# Substitutions in a minibinder against RsfS

The target was the ribosomal silencing factor RsfS from Planctomycetaceae.

Target sequence: MQTTNGDTEISQPEMDHSREEQLRESRKNAIRCARVADEYKCKDVVVLDMSTVTPIVDFFVLGTGITPRQMRAAADESDRVLEQTGNGRIGMEGRDSNVWVLNDYGDIVLHLFSSEAREMYNLEGLWADAKLVDWKTEEAE

Starting minibinder sequence: MNELKKRIRKNIRKKTRNVIFLMEKSDDDDDDDDSSEYWKKEAKEAIEELKAMMKELEEELEKEEQ

A model of the two together, with the target as the first chain:
């Protein structure tokens, strides 16, 4: 938490298609995060399209990990992949946690939970309102 | 308005940190079952507070974007 709020960039509003392109790119990045989590053997990997549910975030990527080492490794690889697209992490919680690792990429938030923590968090409300993204078959292109 | 959204994100992350701490207390116990159940209850309450805070901040953000 050493980041200052010194960014006073003057807004350059673009047409609504700029927002659509941003959302399209964020969707691709969310899919990339999900595939990373799957490659690292996280279970029950899900991508939720939150863009019409809340103004706070566009996508949640969820996964269940078995060990803290596995979750940290998946989160670190997600960081690397998204940094290559210019969407590096802007916040994180639970870096060394055995229950819940959160990486905040701005428009995308990655959540990796132990199975017990995932049950306790209970995402039914978020899931009911959000659309599922078919991250296994949808093109990231 | 971007400043309001940044503040909202930071607040959400701070509450999430507290939830994680409580979850870890319930999972990491030198203590018996009673202590574990106490911390689980605290974590569940904190989760509900986080959800309620998220809804309140959504309303605040939408009001500013009127």
């Amino acid at each position: 938490m050493q980041t200052t709020n010194g960014d006073t960039e003057i807004s350059q509003p673009e047409m609504d298609h700029s927002r659509e392109e941003q959302l399209r790119e964020s969707r691709k990045n969310a899919i990339r995060c999900a595939r990373v989590a799957d490659e690292y053997k996280c279970k029950d990997v899900v991508v939720l399209d939150m863009s019409t549910v809340t103004p706070i975030v566009d996508f949640f990527v969820l996964g269940t990990g078995i060990t803290p080492r596995q979750m940290r490794a998946a989160a670190d690889e997600s960081d690397r992949v998204l940094e290559q697209t210019g969407n590096g992490r802007i916040g994180m919680e639970g870096r060394d946690s055995n229950v819940w690792v959160l990486n905040d990429y701005g428009d995308i938030v990655l959540h990796l939970f132990s199975s017990e923590a995932r049950e306790m968090y209970n995402l039914e409300g978020l899931w009911a309102d959000a659309k599922l993204v078919d991250w296994k078959t949808e093109e990231a292109e | 308005m971007n400043e309001l959204k940044k503040r909202i994100r930071k607040n959400i992350r701070k509450k999430t940190r507290n939830v994680i701490f409580l979850m870890e207390k319930s999972d990491d116990d030198d203590d018996d079952d009673d202590s574990s159940e106490y911390w689980k209850k605290e974590a569940k309450e904190a989760i509900e507070e986080l959800k309620a805070m998220m809804k309140e901040l959504e309303e605040e953000l939408e009001k500013e974007e009127q």

Nothing was tested in the laboratory, so every structure and every effect on binding is a computed prediction.

## Contacts along the two helices

The predicted outcome of the first candidate, E24L/L50E, was a large loss of binding. In the binder's first helix, E24 had hydrogen-bonded to target S97, which a leucine side chain cannot do. In the second helix, L50 had grazed target W100 and Y121, an unpromising setting for a charge. The candidate could not be placed reliably, and the starting design remained the incumbent, the best design so far.

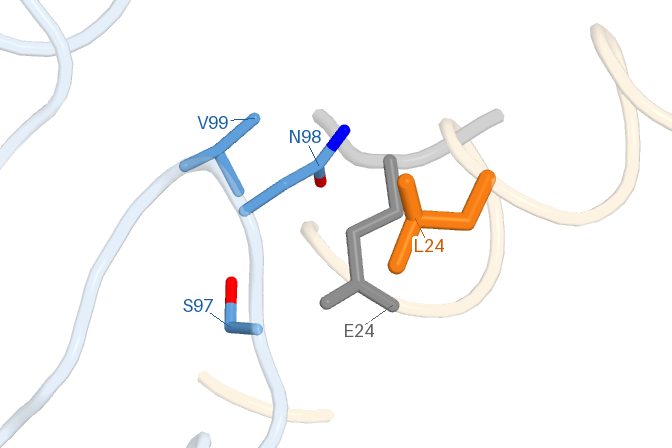
E24L, laid onto the earlier design's pose near target S97, N98 and V99, with the old side chain gray, the new one orange and target residues blue. Only one of the repeated predictions is pictured each time, with dashes for its possible hydrogen bonds; the description keeps to bonds found in a majority of the models.

In the model, I47M/L50I rendered the binder less sticky. Binder I47 had rested against target M120 and Y121. Both substitutions stayed hydrophobic, so shape may have mattered, but no dependable pose emerged to show how. The pair was dropped.

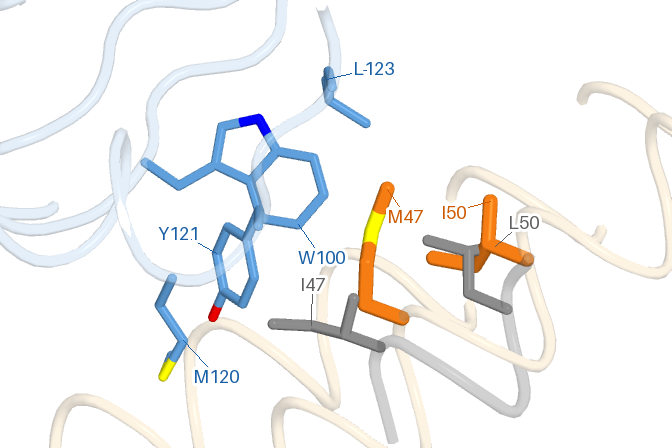
I47M/L50I beside target W100, M120, Y121 and L123.

I8F/R13K was expected to weaken the complex. In the first helix, I8 had packed against target I56, and R13 had formed a salt bridge with target D104. Phenylalanine adds bulk and lysine keeps the charge with less reach, but the uncertain pose left the cause open. Neither was kept.

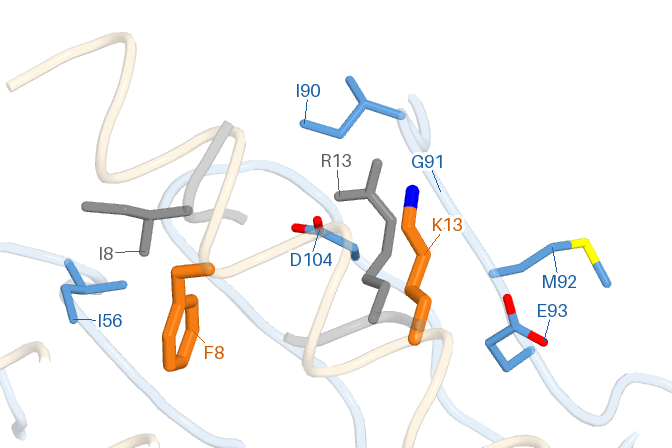
I8F/R13K near target I56, G91, E93 and D104.

Introducing W39Y brought no real shift in predicted binding. Neither aromatic side chain at this second-helix position made lasting contact with the target, and the incumbent stayed.

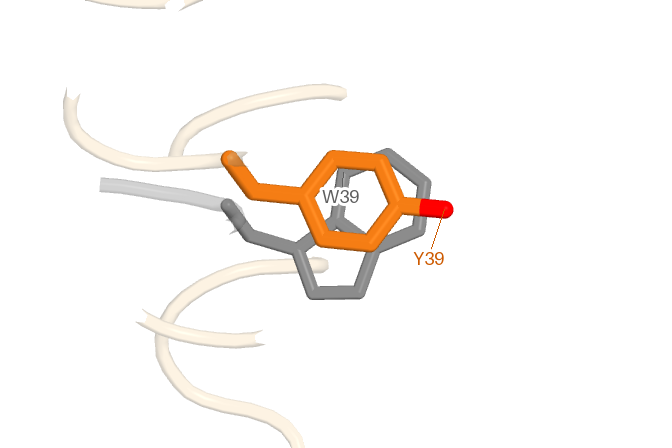
W39Y, with no target residue close enough to be drawn.

## The S97 loop and neighboring E93

The computed outcome of E24D was a large gain in binding. Aspartate kept the hydrogen bond to target S97, gave up packing against V99 and added a hydrogen bond to the backbone of N98. The shorter side chain probably held its carboxylate at a better distance from this loop. Farther away, binder K51 and E62 picked up contacts with target Y121 and P55, respectively. This candidate became the incumbent.

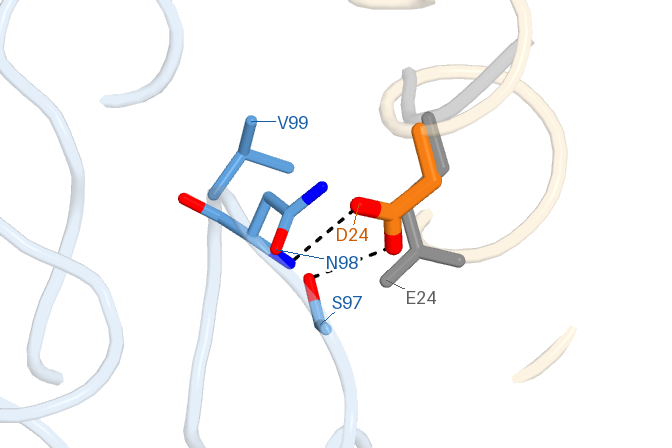
E24D beside target S97, N98 and V99.

R17E/K40L made the modelled binder far less sticky. Binder R17 had lain against target E93, where glutamate now put like charges together. Binder K40 had formed a salt bridge with target E116, whereas leucine simply touched M120. Removing positive charge near these acids plausibly hurt, despite a new salt bridge from binder R13 to target E93. Both substitutions were discarded.

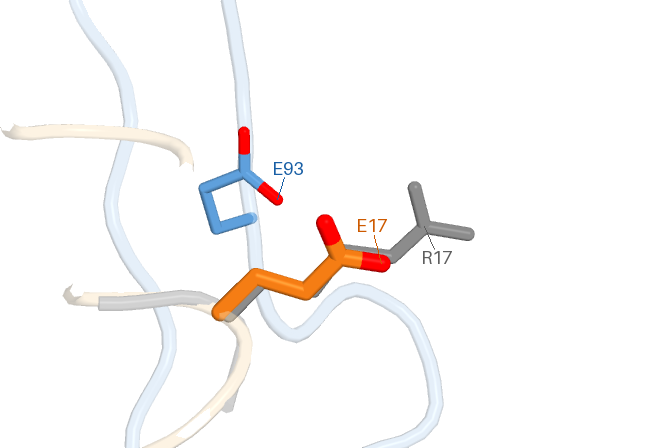
R17E beside target E93.

## The T54 loop and the surface around Y121

E58T/E62Y was expected to strengthen the complex greatly. Late in the second helix, E58 had spread across target T54, P55, I56 and W127. Threonine touched only T54, but hydrogen-bonded to it. Binder E62 had reached only target P55, whereas tyrosine covered V53, T54 and P55 and hydrogen-bonded to the T54 backbone. Binder K55 also engaged target L126. A small hydroxyl side chain and a broad ring seemed to suit this loop, and the pair entered the incumbent.

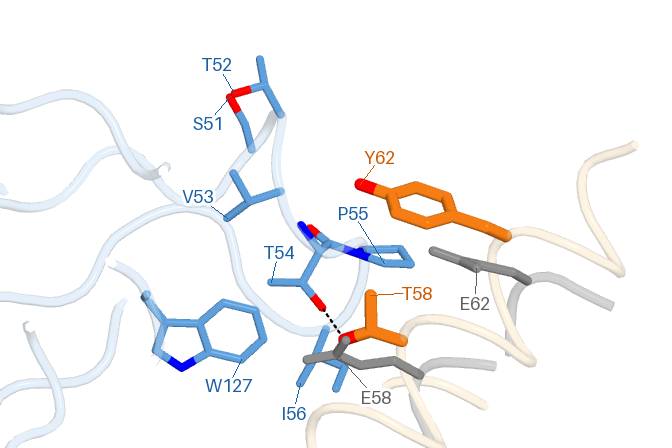
E58T/E62Y with target V53, T54, P55, I56 and W127.

Introducing T16V/D31N/M54E/E65M gave an improvement in predicted binding. Binder V16 kept threonine's contacts with target W100 and L102, offering them a wholly nonpolar surface. Binder position 31, in the connecting loop, stayed clear of the target. Where binder M54 had only brushed several residues, glutamate hydrogen-bonded to target Y121 and packed against L126. Binder M65 settled onto target P55, which glutamate had merely grazed. All four were carried forward, with the credit undivided.

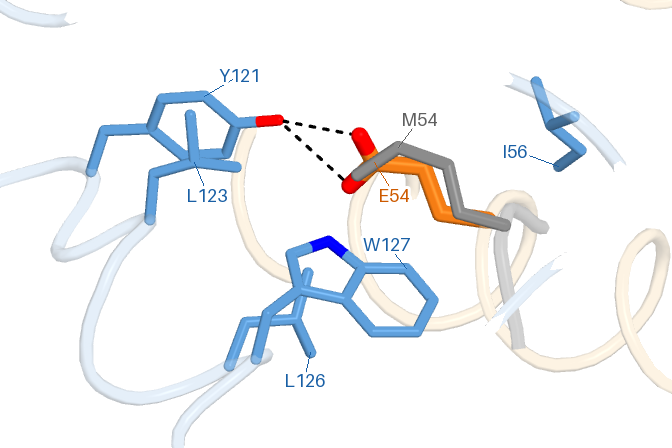
M54E among target I56, Y121, L123, L126 and W127.

## The strand face around W100 and D104

The predicted outcome of I12R/R17M/D24N/E54Q was a large loss of binding. Binder R12 traded isoleucine's packing on target I56 for a salt bridge with D104, while binder R9 lost its own bridge to that acid. Binder M17 could not pair with the charge of target E93. Binder N24 lost the hydrogen bonds to target S97 and N98, and binder Q54 the one to target Y121. With so much disturbed, no single cause stood out, and the incumbent stayed.

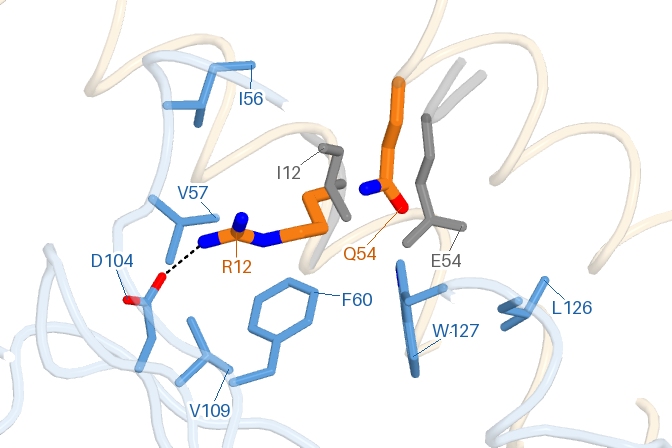
I12R/E54Q near target I56, D104, L126 and W127.

I20K alone left the binder far less sticky in the model. Isoleucine, in the first helix, had packed against target E93, G94 and W100. Lysine kept those contacts and added hydrogen bonds to the backbones of E93 and W100, yet was rejected. The likely cost was stripping water from a charged group at a site suited to a hydrophobic side chain.

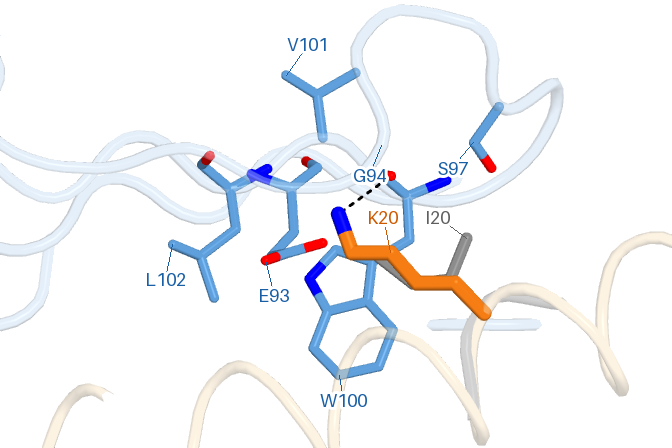
I20K among target E93, G94, S97 and W100.

R13I/V19F/K40F/L57Q was expected to weaken the complex greatly. Binder I13 and F40 gave up the salt bridges to target D104 and E116, and binder Q57 lost leucine's light touch on target I56. Binder F19 spread beyond target W100 to V99, A117 and M120, while binder M23 lost contact with W100. The ring may have crowded its neighbor, though that was not tested separately. None was retained.

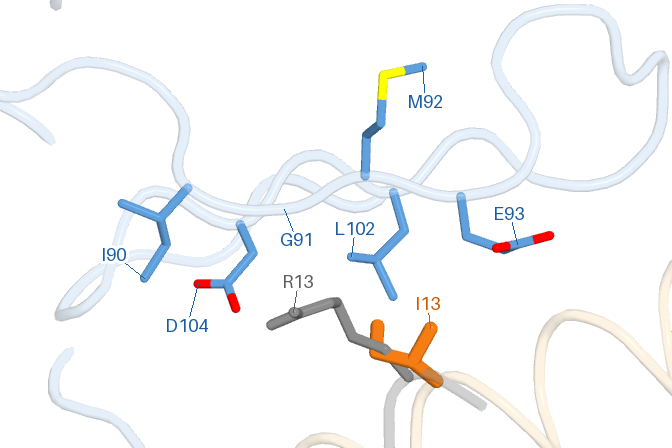
R13I near target G91, E93, L102 and D104.

Introducing K6N/K51A produced no real shift in predicted binding. Binder K6 had made no lasting contact, and asparagine only skimmed target I90. Binder A51 still touched target L126 but lost lysine's packing and backbone hydrogen bond with Y121, which therefore appeared dispensable. The incumbent was unchanged.

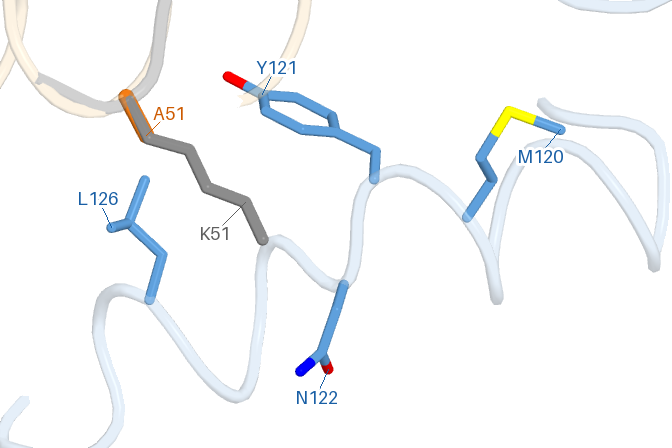
K51A beside target M120, Y121, N122 and L126.

The computed outcome of R13Q/V19L/M23H/K51F was a large loss of binding. Binder M23 had nestled among target V99, W100, A117 and M120, with binder V19 also on W100. A polar histidine could have fitted this hydrophobic patch poorly, but that remained a guess with four substitutions and no trustworthy pose. The candidate was set aside.

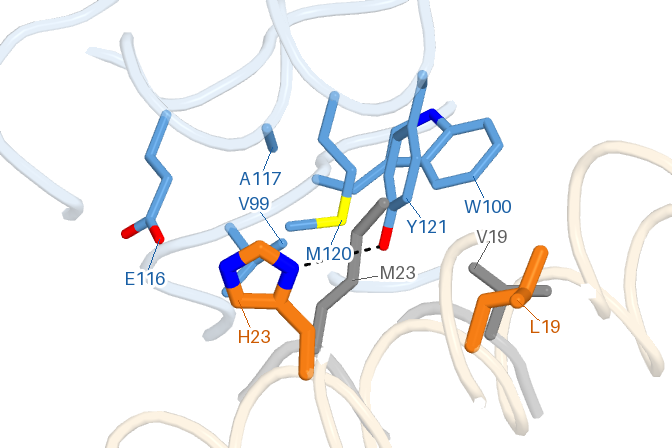
V19L/M23H near target V99, W100, A117 and M120.

In the model, I12V/R13I/E54Q/L61K made the binder neither more nor less sticky. Binder V12 and K61 lost contact with target I56 and P55, respectively, and binder I13 again lacked the bridge to target D104. This time binder Q54 kept the hydrogen bond to target Y121. New contacts from binder L57 to target T54 and I56 may have compensated. The incumbent stayed, but R13I and E54Q were evidently tolerable in some combinations.

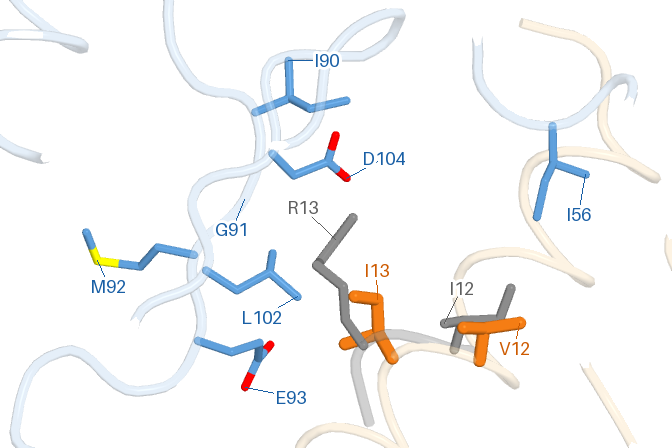
I12V/R13I near target I56, E93, L102 and D104.

R13H was expected to leave the complex about as strong as before. Histidine replaced arginine's salt bridge to target D104 with hydrogen bonds to E93 and D104, suggesting that a full positive charge was unnecessary here. It was not adopted.

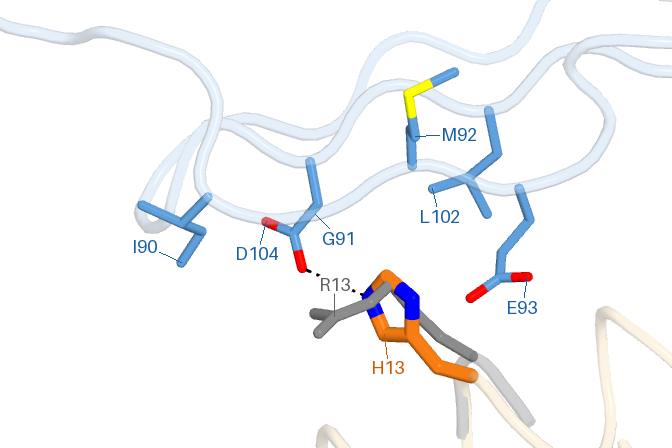
R13H near target G91, E93, L102 and D104.

## Side chains facing T54, W100 and V99

Introducing T58V led to a decline in predicted binding. Valine has nearly the shape of threonine and still packed against target T54, but the hydrogen bond disappeared. Binder I12 also lost contact with target I56, and binder K55 its hydrogen bond to the backbone of target L126. The hydroxyl probably helped position the helix, and threonine was retained.

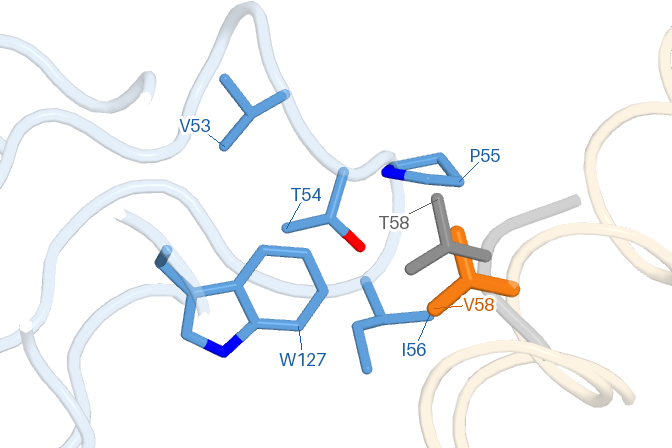
T58V beside target V53, T54, P55, I56 and W127.

The predicted outcome of V16F/K51V was a loss of binding. Binder F16 reached past target W100 and L102 to H111 and Y121, while binder V51 and E54 both lacked the earlier hydrogen bonds to target Y121. Since alanine had been tolerated at binder position 51, the bulky ring was the likelier cause, although it was not isolated. The pair was dropped.

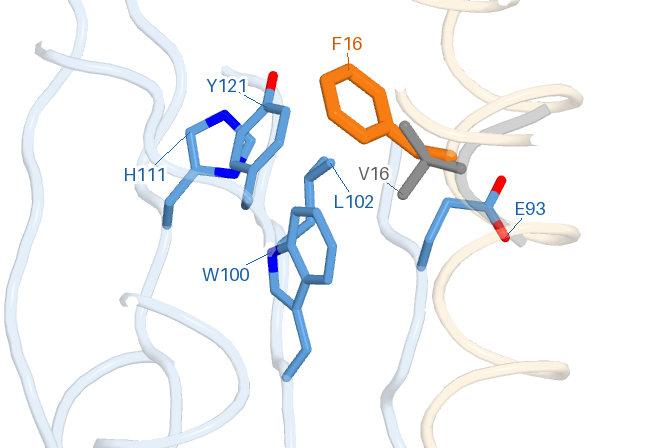
V16F among target E93, W100, L102, H111 and Y121.

R13T/I20Y rendered the modelled binder far less sticky. Binder T13 touched only target E93, losing the bridge to D104. Binder Y20 kept isoleucine's contacts, reached target S97 and hydrogen-bonded to E93 and the G94 backbone. The contacts alone did not explain the size of the loss, though as with I20K, added hydrogen bonds at this position came with a poorer result. The incumbent stayed.

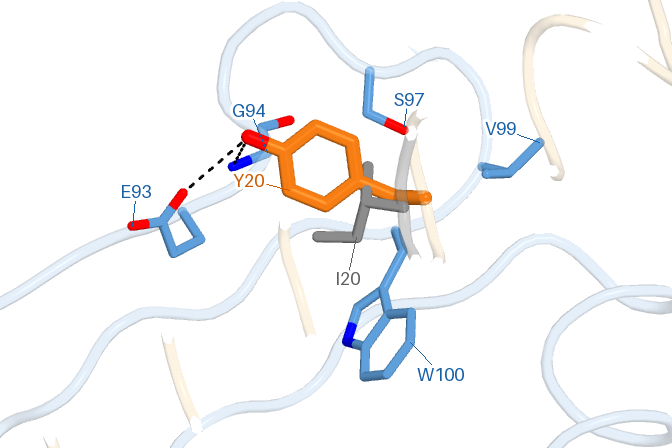
I20Y among target E93, G94, S97, V99 and W100.

D27I/K44E was expected to leave the complex essentially unchanged. Binder I27 kept aspartate's contact with target V99 and removed a negative charge near E116. Binder E44 lay against target M120, as lysine had. Either these charges mattered little or their effects cancelled, and neither substitution was kept.

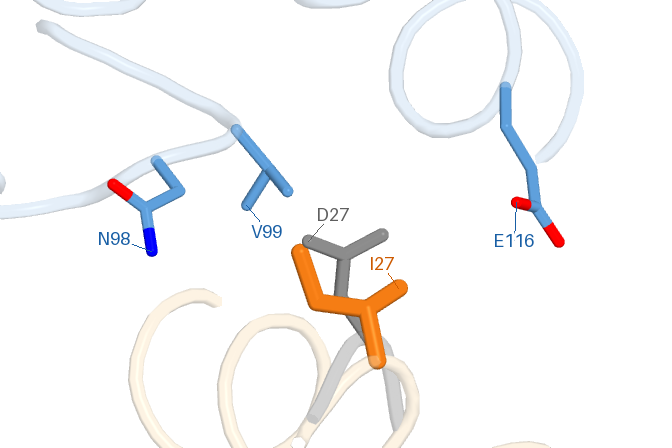
D27I beside target N98, V99 and E116.

## The interface as a whole

The best design carried T16V/E24D/D31N/M54E/E58T/E62Y/E65M. It was predicted to bind far better than the starting design, with a confidently modelled interface.

Final minibinder sequence: MNELKKRIRKNIRKKVRNVIFLMDKSDDDDNDDDSSEYWKKEAKEAIEELKAMEKELTEELYKEMQ

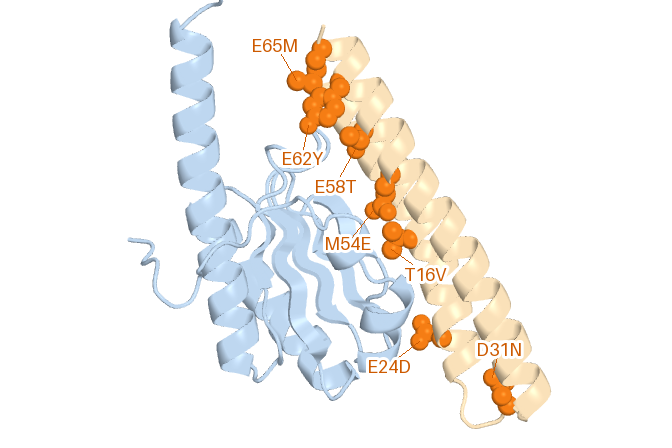
The final complex, with the target pale blue, the binder pale orange and the side chains that differ from the start as orange spheres.

The predictions favored a hydrophobic center on the first helix, with binder V16, V19, I20 and M23 gathered around target W100. Isoleucine at position 20 had the most direct support, since lysine alone there was very costly. Candidates with aromatic rings at any of these positions also fared worse, though always alongside other substitutions.

At the target's loops, the predictions favored short, well-placed polar groups: aspartate at binder position 24 for target S97 and N98, and threonine at binder position 58 for target T54. Binder Y62 and M65 covered target P55, and binder E54 hydrogen-bonded to target Y121, though each arrived as part of a group. Basic residues at binder positions 9, 17 and 40 complemented target D104, E93 and E116, while position 13 also accepted histidine.

The changes to avoid, on these predictions, were charge or extra bulk in the hydrophobic center, loss of the hydroxyl at binder position 58 and, less certainly, an acid facing target E93. Additional contacts helped only where the side chain appeared to fit its surroundings.